Designing a minibinder against a DUF6215 domain from Streptomyces

A protein surface that is greasy in one place and charged in the next sets a binder two tasks at once: it must cover the hydrophobic side chains, and it must give the charged ones suitable partners. The target here, a DUF6215 domain-containing protein from Streptomyces, presents such a surface. One of its strands carries I98, I100 and F102, and L104 follows in a loop. Nearby lie the acidic residues E50, E52 and E135, the basic residues K28 and R103, and the large aromatic W139. The strand's backbone also offers hydrogen bonds to any binder strand laid alongside it.

The target sequence is: MLSGTELCETLHRPDLAALLGTPGERAKSANGSDSTVGSGSDAIAIPSAEVEFETYTVTLAATYDGRPVAGSMAYPGNDARRVTALGRPAVLYSDRTISISFRLDGSDASSGGPGLPVRTLSVAQDAKDGGGSFEVSLWRTDGMVPDDAVLLRVAEKVLPTVPGWAGRR

The binder is a chain of 81 residues, and its starting sequence is: GKELRLEFLYVPYLEPASMALFLSKFDRKVKELTEEEKERVLKQLRENPPEELSDEMIEYMIRIVKGEPPPPPYRYHNLIN

The predicted pose of the binder on its target:
């Protein structure tokens, strides 16, 4: 089972800015987390990582829920599509961030808003879609919808370098 | 004016994971604030919290600004400051 540290180190590769199409940008942050959903023997591990640049933020998560990606389809309005990624079942879909801001100069109070458009690729952890997924998500600081070509390029370079990827055939 | 702005991806089925990643990012950014700026963030969290965040999230953010680690299910780390 992967850790948030392993995912963050995998995602925060030296060429990530170039894969995003923004060569020369430096990461403003790289964070990982190790979280579970549920409790006891039913807990589901969800390690995740995020790297923030000036133009893009990209995330990588692993979901150990035992559920096939092919059975995890759309919510209304998310524009989900089945695809094949790296020889594995996958789904492309839309999401949105939540935006939270705080004023630092003592002026008006700030609150959240509708957030930024996200595109996400969810890829089966093995070619037989035997359960579990990796999620790669992308959003732009300028609020434009990320191009799927950028998302897919990043996913196709990053996912094979996740520890144990080849053994998950 | 100057602001601290955060974006986070909320996944309803995976709420603790979304919370942990958000709290990790918030923690990193709070470490860059002056003591005066931290007090302003605390005031906003206490008096006019963002409506999008639960009371539990607000309480954990208050703990982070005060330098107190959040409770166990929200473990995180930062690789870049």
């Amino acid at each position: 089972m992967l850790s948030g540290t392993e995912l963050c180190e995998t995602l925060h590769r030296p060429d990530l800015a170039a894969l995003l199409g923004t060569p020369g940008e430096r990461a403003k942050s790289a964070n990982g987390s190790d979280s579970t959903v549920g409790s006891g023997s039913d807990a589901i591990a969800i390690p995740s990582a995020e790297v923030e640049f000036e133009t893009y933020t990209v995330t990588l998560a692993a979901t150990y829920d035992g559920r096939p990606v092919a059975g995890s389809m759309a919510y209304p309005g998310n524009d989900a599509r089945r695809v094949t990624a790296l020889g594995r079942p996958a789904v492309l879909y839309s999401d949105r961030t939540i935006s939270i801001s705080f004023r630092l100069d003592g002026s008006d109070a700030s609150s959240g808003g509708p957030g930024l458009p996200v595109r996400t690729l969810s890829v089966a952890q093995d070619a037989k879609d035997g359960g579990g997924s990796f999620e790669v998500s992308l959003w732009r600081t300028d609020g434009m919808v990320p191009d799927d070509a950028v998302l897919l390029r990043v996913a196709e370079k990053v996912l094979p370098t996740v520890p144990g990827w080849a053994g998950r055939r | 004016g100057k602001e601290l702005r955060l974006e986070f991806l909320y996944v309803p089925y995976l709420e603790p994971a979304s919370m942990a990643l958000f709290l990790s990012k918030f923690d990193r950014k709070v470490k860059e604030l002056t003591e005066e700026e931290k007090e302003r963030v605390l005031k906003q969290l206490r008096e006019n919290p963002p409506e999008e965040l639960s009371d539990e999230m607000i309480e954990y953010m208050i703990r982070i600004v005060k330098g107190e680690p959040p409770p166990p299910p929200y473990r995180y780390h930062n690789l870049i400051n």

In the starting model, the binder's first strand, roughly residues 3 to 8, runs beside the target strand and shares backbone hydrogen bonds with it. Three helices follow. The first places L21, F22, K25, F26 and K29 near the target's strands, with K25 and K29 forming salt bridges to E50 and E52. The second brings R40, V41, Q44 and L45 over F102 and its neighbors, and the third adds M61. A short tail, residues 75 to 80, lies along the target's K28 to D34 stretch. Every structure described here, and every gain, loss or tie, is a computational estimate and not a laboratory measurement. Each mutant is compared with the incumbent, the best design up to that point.

It is through F8L that the binder is first modified, and its predicted affinity for the target rises. Residue 8 sits at the end of the binder's first strand. The phenylalanine shares a backbone hydrogen bond with the target's I98 and lies against I98 and I100. The leucine keeps the backbone bond and the contact with I98 but gives up I100, and the binder's Y10 also loses its contact with I98. The listed contacts shrink, so they do not explain the gain. F8L becomes the incumbent.

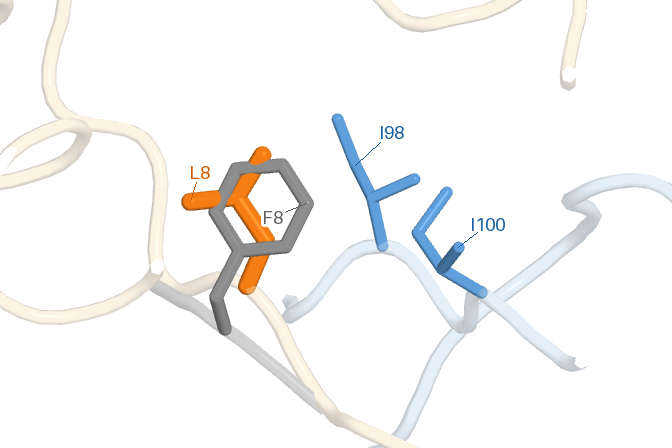
Close-up of F8L beside the target's I98 and I100, with the old side chain in gray, the new one in orange and the target's residues in blue. Each close-up shows one of several predicted models, with close polar atoms joined by dashes; a bond that most other predictions lack is treated as absent in the text.

The next mutant is L4Q, and its predicted standing against the incumbent is far lower. Position 4 lies in the middle of the first strand, where leucine rests on the target's F102 and L104 and shares a backbone hydrogen bond with F102. Glutamine keeps that bond and still touches L104, but its side chain no longer covers F102. The whole binder also shifts in the model, with contacts lost at R5, L14 and L21 and a few new ones formed around V11 and Y13. A likely reason is that a polar side chain is a poor match for two hydrophobic neighbors. The incumbent stays.

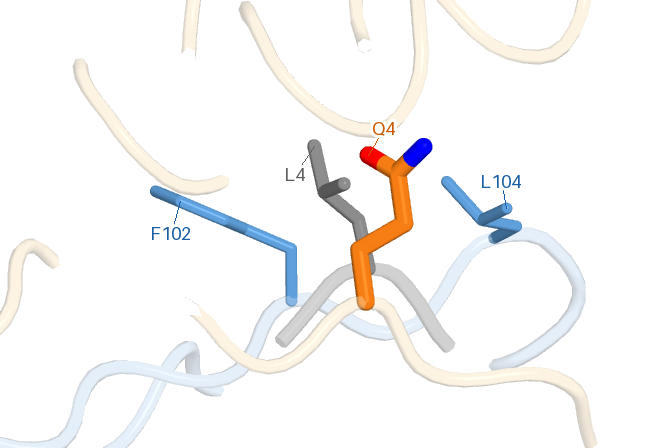
Close-up of L4Q near the target's F102 and L104, with the old binder laid onto the new pose.

Predicted binding by the R75K mutant resembles that of the incumbent. R75 is in the loop leading into the binder's tail, and in the incumbent it makes only loose contact with the target's G32, S33 and D34. Lysine makes no lasting contact there. Elsewhere, K43 gains a salt bridge with the target's D108, and Q44 reaches S110. The swap keeps the positive charge and gives up little, which may be why the prediction hardly moves. The incumbent is unchanged.

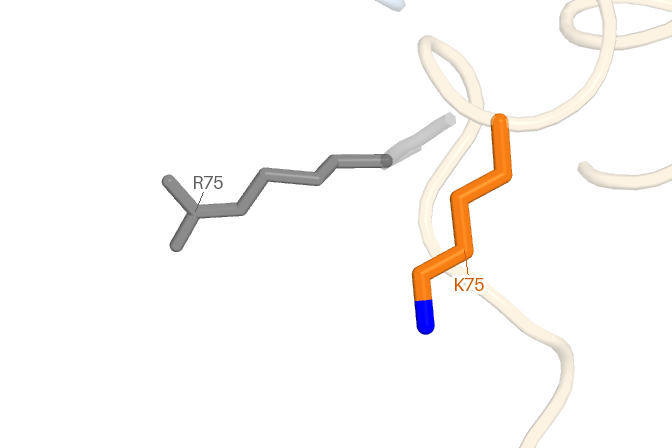
Close-up of R75K, with the old binder laid onto the new pose and no target residue close enough to be drawn.

Y13K is expected to improve binding. Residue 13 belongs to the loop between the first strand and the first helix. As tyrosine it leans on the target's R67; as lysine it forms a salt bridge with the target's E135. The inference is simple: a positive side chain suits an acidic neighbor. This mutant, carrying both F8L and Y13K, is the new incumbent.

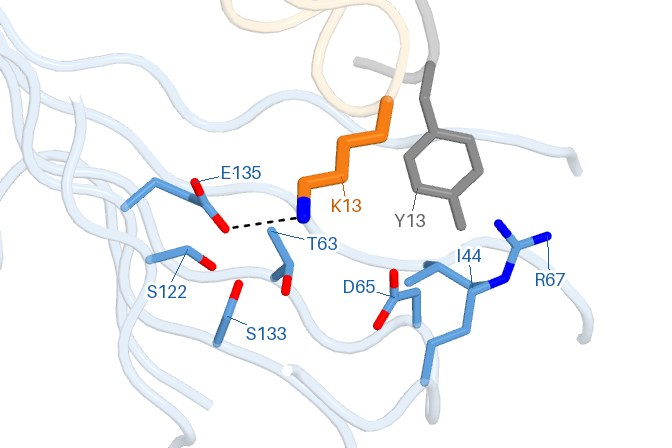
Close-up of Y13K among target residues including R67, S133 and E135.

The L79P swap is predicted to be neutral for binding. L79 is near the end of the binder's tail, where it touches the target's C8 and E9 and shares a backbone hydrogen bond with A30. Proline loses all of that and lies instead against A30 and N31, while L9, far away in the sequence, loses its contact with D95. On contacts alone a loss might be expected, and they do not show why none is predicted. The incumbent keeps its leucine.

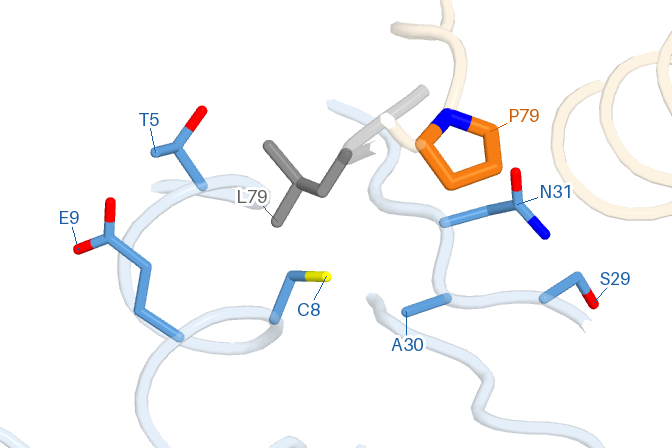
Close-up of L79P near the target's C8, E9, A30 and N31.

N78Y yields a binder that, by prediction, grips the target just as firmly as the incumbent. Position 78 is in the short tail strand, and asparagine there only brushes the target's A30 and N31. Tyrosine, though much larger and aromatic, does no more. Two contacts from the first helix disappear: S24's hydrogen bond to N31 and R28's contact with S29. The side chain at 78 probably matters little because it meets so little of the target in either form. The incumbent stands.

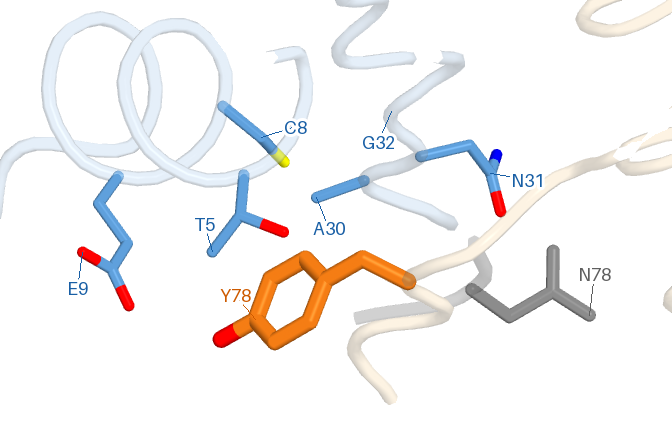
Close-up of N78Y near the target's A30, N31 and neighboring residues.

With V41F the change moves to the second helix, and the predicted affinity falls steeply. V41 sits against the target's F102. Phenylalanine keeps that contact and adds one with L104, yet contacts around it vanish: F26 no longer meets F102, E37 no longer meets L104, and S24 loses its hydrogen bond to N31. Because the new residue gains a contact of its own while its neighbors lose theirs, the likely trouble is bulk, with the larger ring crowding a place that valine fills. The incumbent remains.

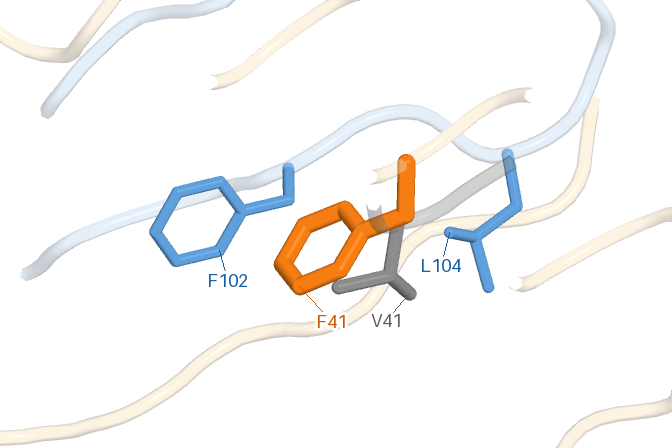
Close-up of V41F with the target's F102 and L104.

A second swap at the tail's leucine follows: L79F, whose predicted standing is level with the incumbent. Phenylalanine keeps the backbone hydrogen bond with the target's A30 and the contact with C8, exchanges E9 for T5 and N31, and also lies against A30. It therefore touches slightly more of the target than leucine does, with no predicted benefit. Leucine, proline and phenylalanine all come out alike here, which suggests that this position is tolerant. The incumbent does not change.

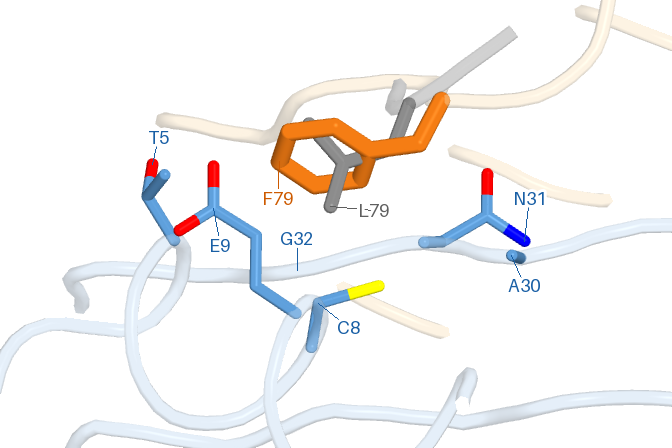
Close-up of L79F near the target's T5, C8, A30 and N31.

Predicted binding by the L8F mutant, which restores the original phenylalanine at position 8, is much the same as the incumbent's. The ring regains its contact with the target's I100 and keeps I98, and Y10 returns to I98. R5 gains a hydrogen bond to the backbone of G112, but K13 loses its salt bridge with E135. These gains and losses may offset one another. The result also tempers the first one: leucine was predicted to be better than phenylalanine when residue 13 was tyrosine, but with lysine there the two are nearly equal. The incumbent keeps leucine.

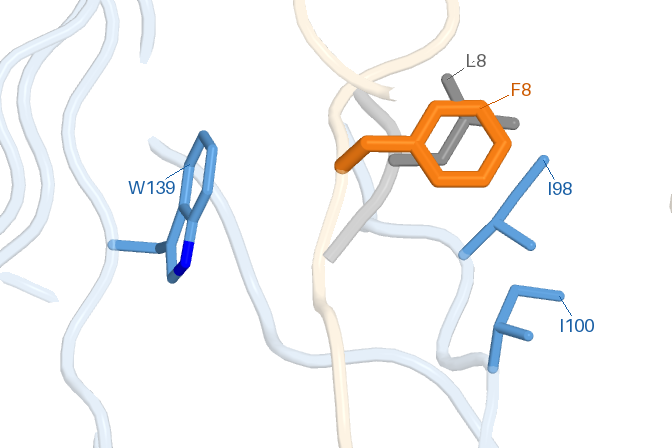
Close-up of L8F beside the target's I98, I100 and W139.

N48E is expected to leave binding as it is. N48 lies in the loop after the second helix, where its backbone, not its side chain, makes a hydrogen bond to the target's S110. With glutamate that bond is gone and only a light touch on A109 remains. The added negative charge finds no partner, and the asparagine side chain had no listed contact to lose, so a small effect is plausible. The incumbent holds.

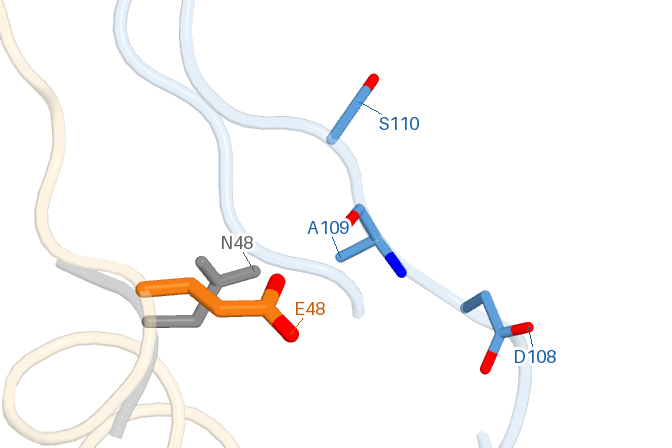
Close-up of N48E near the target's D108, A109 and S110.

The L9T swap is predicted to hurt binding. L9 follows the first strand and fits against the target's D95, V118 and W139. Threonine reaches only T97 and W139, and those weakly, while L14 loses its contact with I46. The likely cause is that a smaller, more polar side chain leaves V118 and W139 poorly covered. The incumbent stays in place.

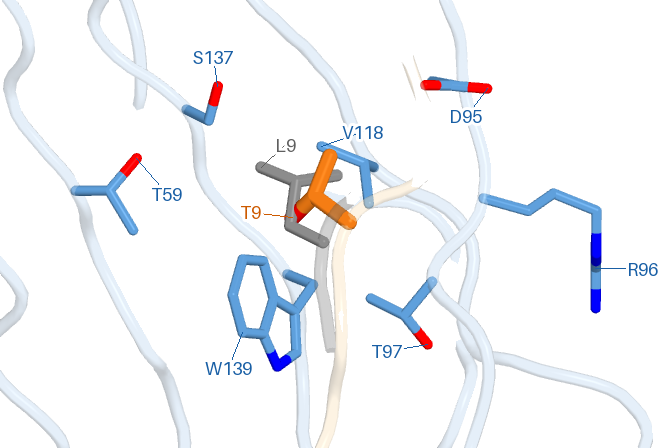
Close-up of L9T near the target's D95, T97, V118 and W139.

Q44H yields a binder that is predicted to grip the target less firmly than the incumbent. Q44, on the second helix, touches F102 and R103 of the target, and its side chain hydrogen-bonds to the backbone of R103. Histidine keeps F102 and turns to A109 and S110, with a new hydrogen bond to S110, but the link to R103 is lost, and so is F26's contact with F102. It seems that the new bond does not make up for those losses. The incumbent keeps glutamine.

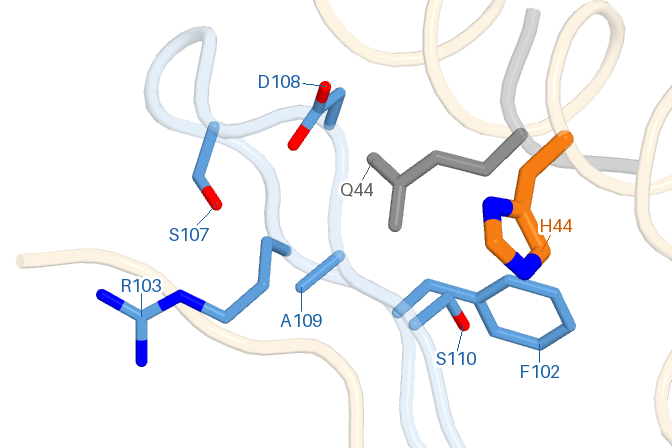
Close-up of Q44H near the target's F102, R103, A109 and S110.

L14R is the next modification, and through it the binder's predicted affinity for the target rises. L14 is in the same loop as K13 and rests on the target's I46. Arginine keeps that contact, adds A61, and forms a salt bridge with E135. The probable advantage is that this long side chain supplies a positive charge for the acidic residue without giving up the hydrophobic contact. The mutant becomes the incumbent, now carrying F8L/Y13K/L14R.

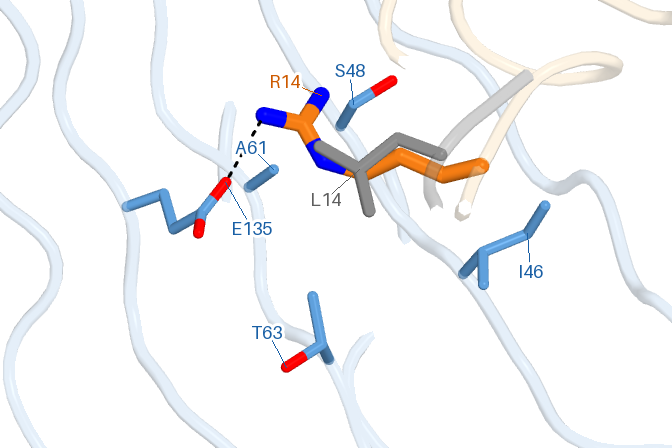
Close-up of L14R near the target's I46, A61 and E135.

For L6R, the predicted standing against the incumbent is far lower. L6 is in the middle of the first strand and shares a backbone hydrogen bond with the target's I100. Arginine preserves that bond and forms a salt bridge with E52, but K29 loses its own salt bridge with the same E52, and I80 loses H12. One acidic partner has thus been traded for another's use, and a hydrophobic residue has become a charged one in a largely hydrophobic stretch, which is the likelier source of so large a drop. The incumbent survives.

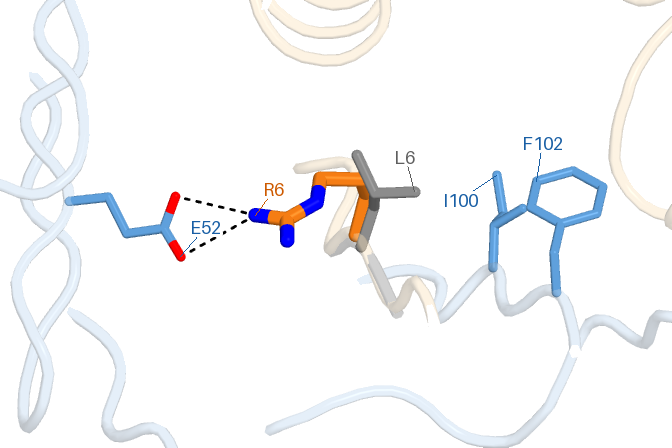
Close-up of L6R near the target's E52, I100 and F102.

Predicted binding by the E7N mutant matches that of the incumbent. E7, on the first strand, hydrogen-bonds to the target's T97 and S99 and also touches L116 and W139. Asparagine, shorter and uncharged, keeps T97, L116 and W139 but loses S99. Elsewhere, the backbones of R5 and H77 gain hydrogen bonds to the target's G112 and N31. Most of the local contacts survive, which fits a neutral result. The incumbent is unchanged.

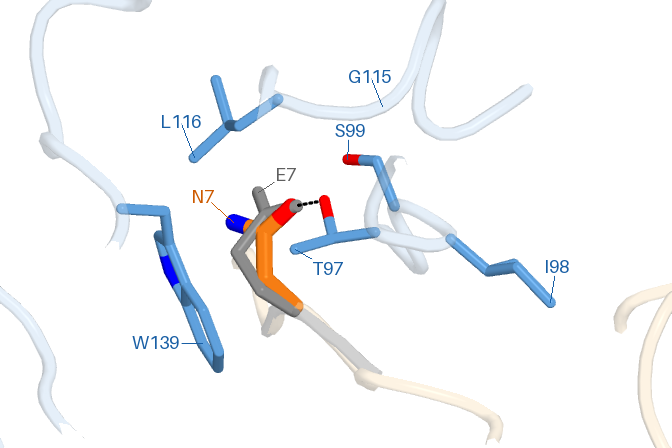
Close-up of E7N near the target's T97, S99, L116 and W139.

The best design overall is therefore the starting binder with F8L/Y13K/L14R, predicted to bind far better than the start. Its sequence is: GKELRLELLYVPKREPASMALFLSKFDRKVKELTEEEKERVLKQLRENPPEELSDEMIEYMIRIVKGEPPPPPYRYHNLIN

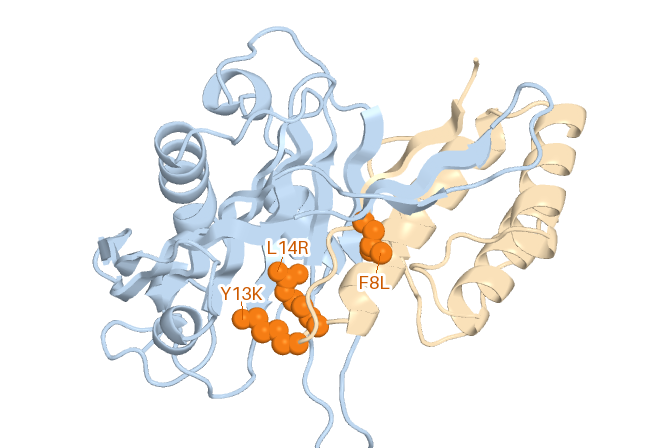
The whole final complex, with the target in pale blue, the binder in pale orange, and the side chains changed by F8L, Y13K and L14R as orange spheres.

What does this target want from a binder? The predictions favor a first strand that pairs with the target's I98 to L104 stretch and keeps hydrophobic side chains at positions 4 and 6, where glutamine and arginine respectively were costly. Position 8 accepts leucine or phenylalanine, and the early advantage of leucine should be held loosely. Position 9 needs a hydrophobic side chain large enough to cover V118 and W139; threonine falls short. On the second helix, valine suits position 41 and phenylalanine does not, while glutamine at 44 is preferred to histidine. In the loop at 13 and 14, positively charged side chains facing E135 are favored, and at 14 a long one that also keeps I46 covered. Positions 7, 48, 75, 78 and 79 tolerated every swap tried, so they offer freedom but no demonstrated gain. The things to avoid are polar or charged side chains within the hydrophobic part of the first strand, extra bulk at 41, and a new salt bridge that merely takes an acidic partner from an existing one.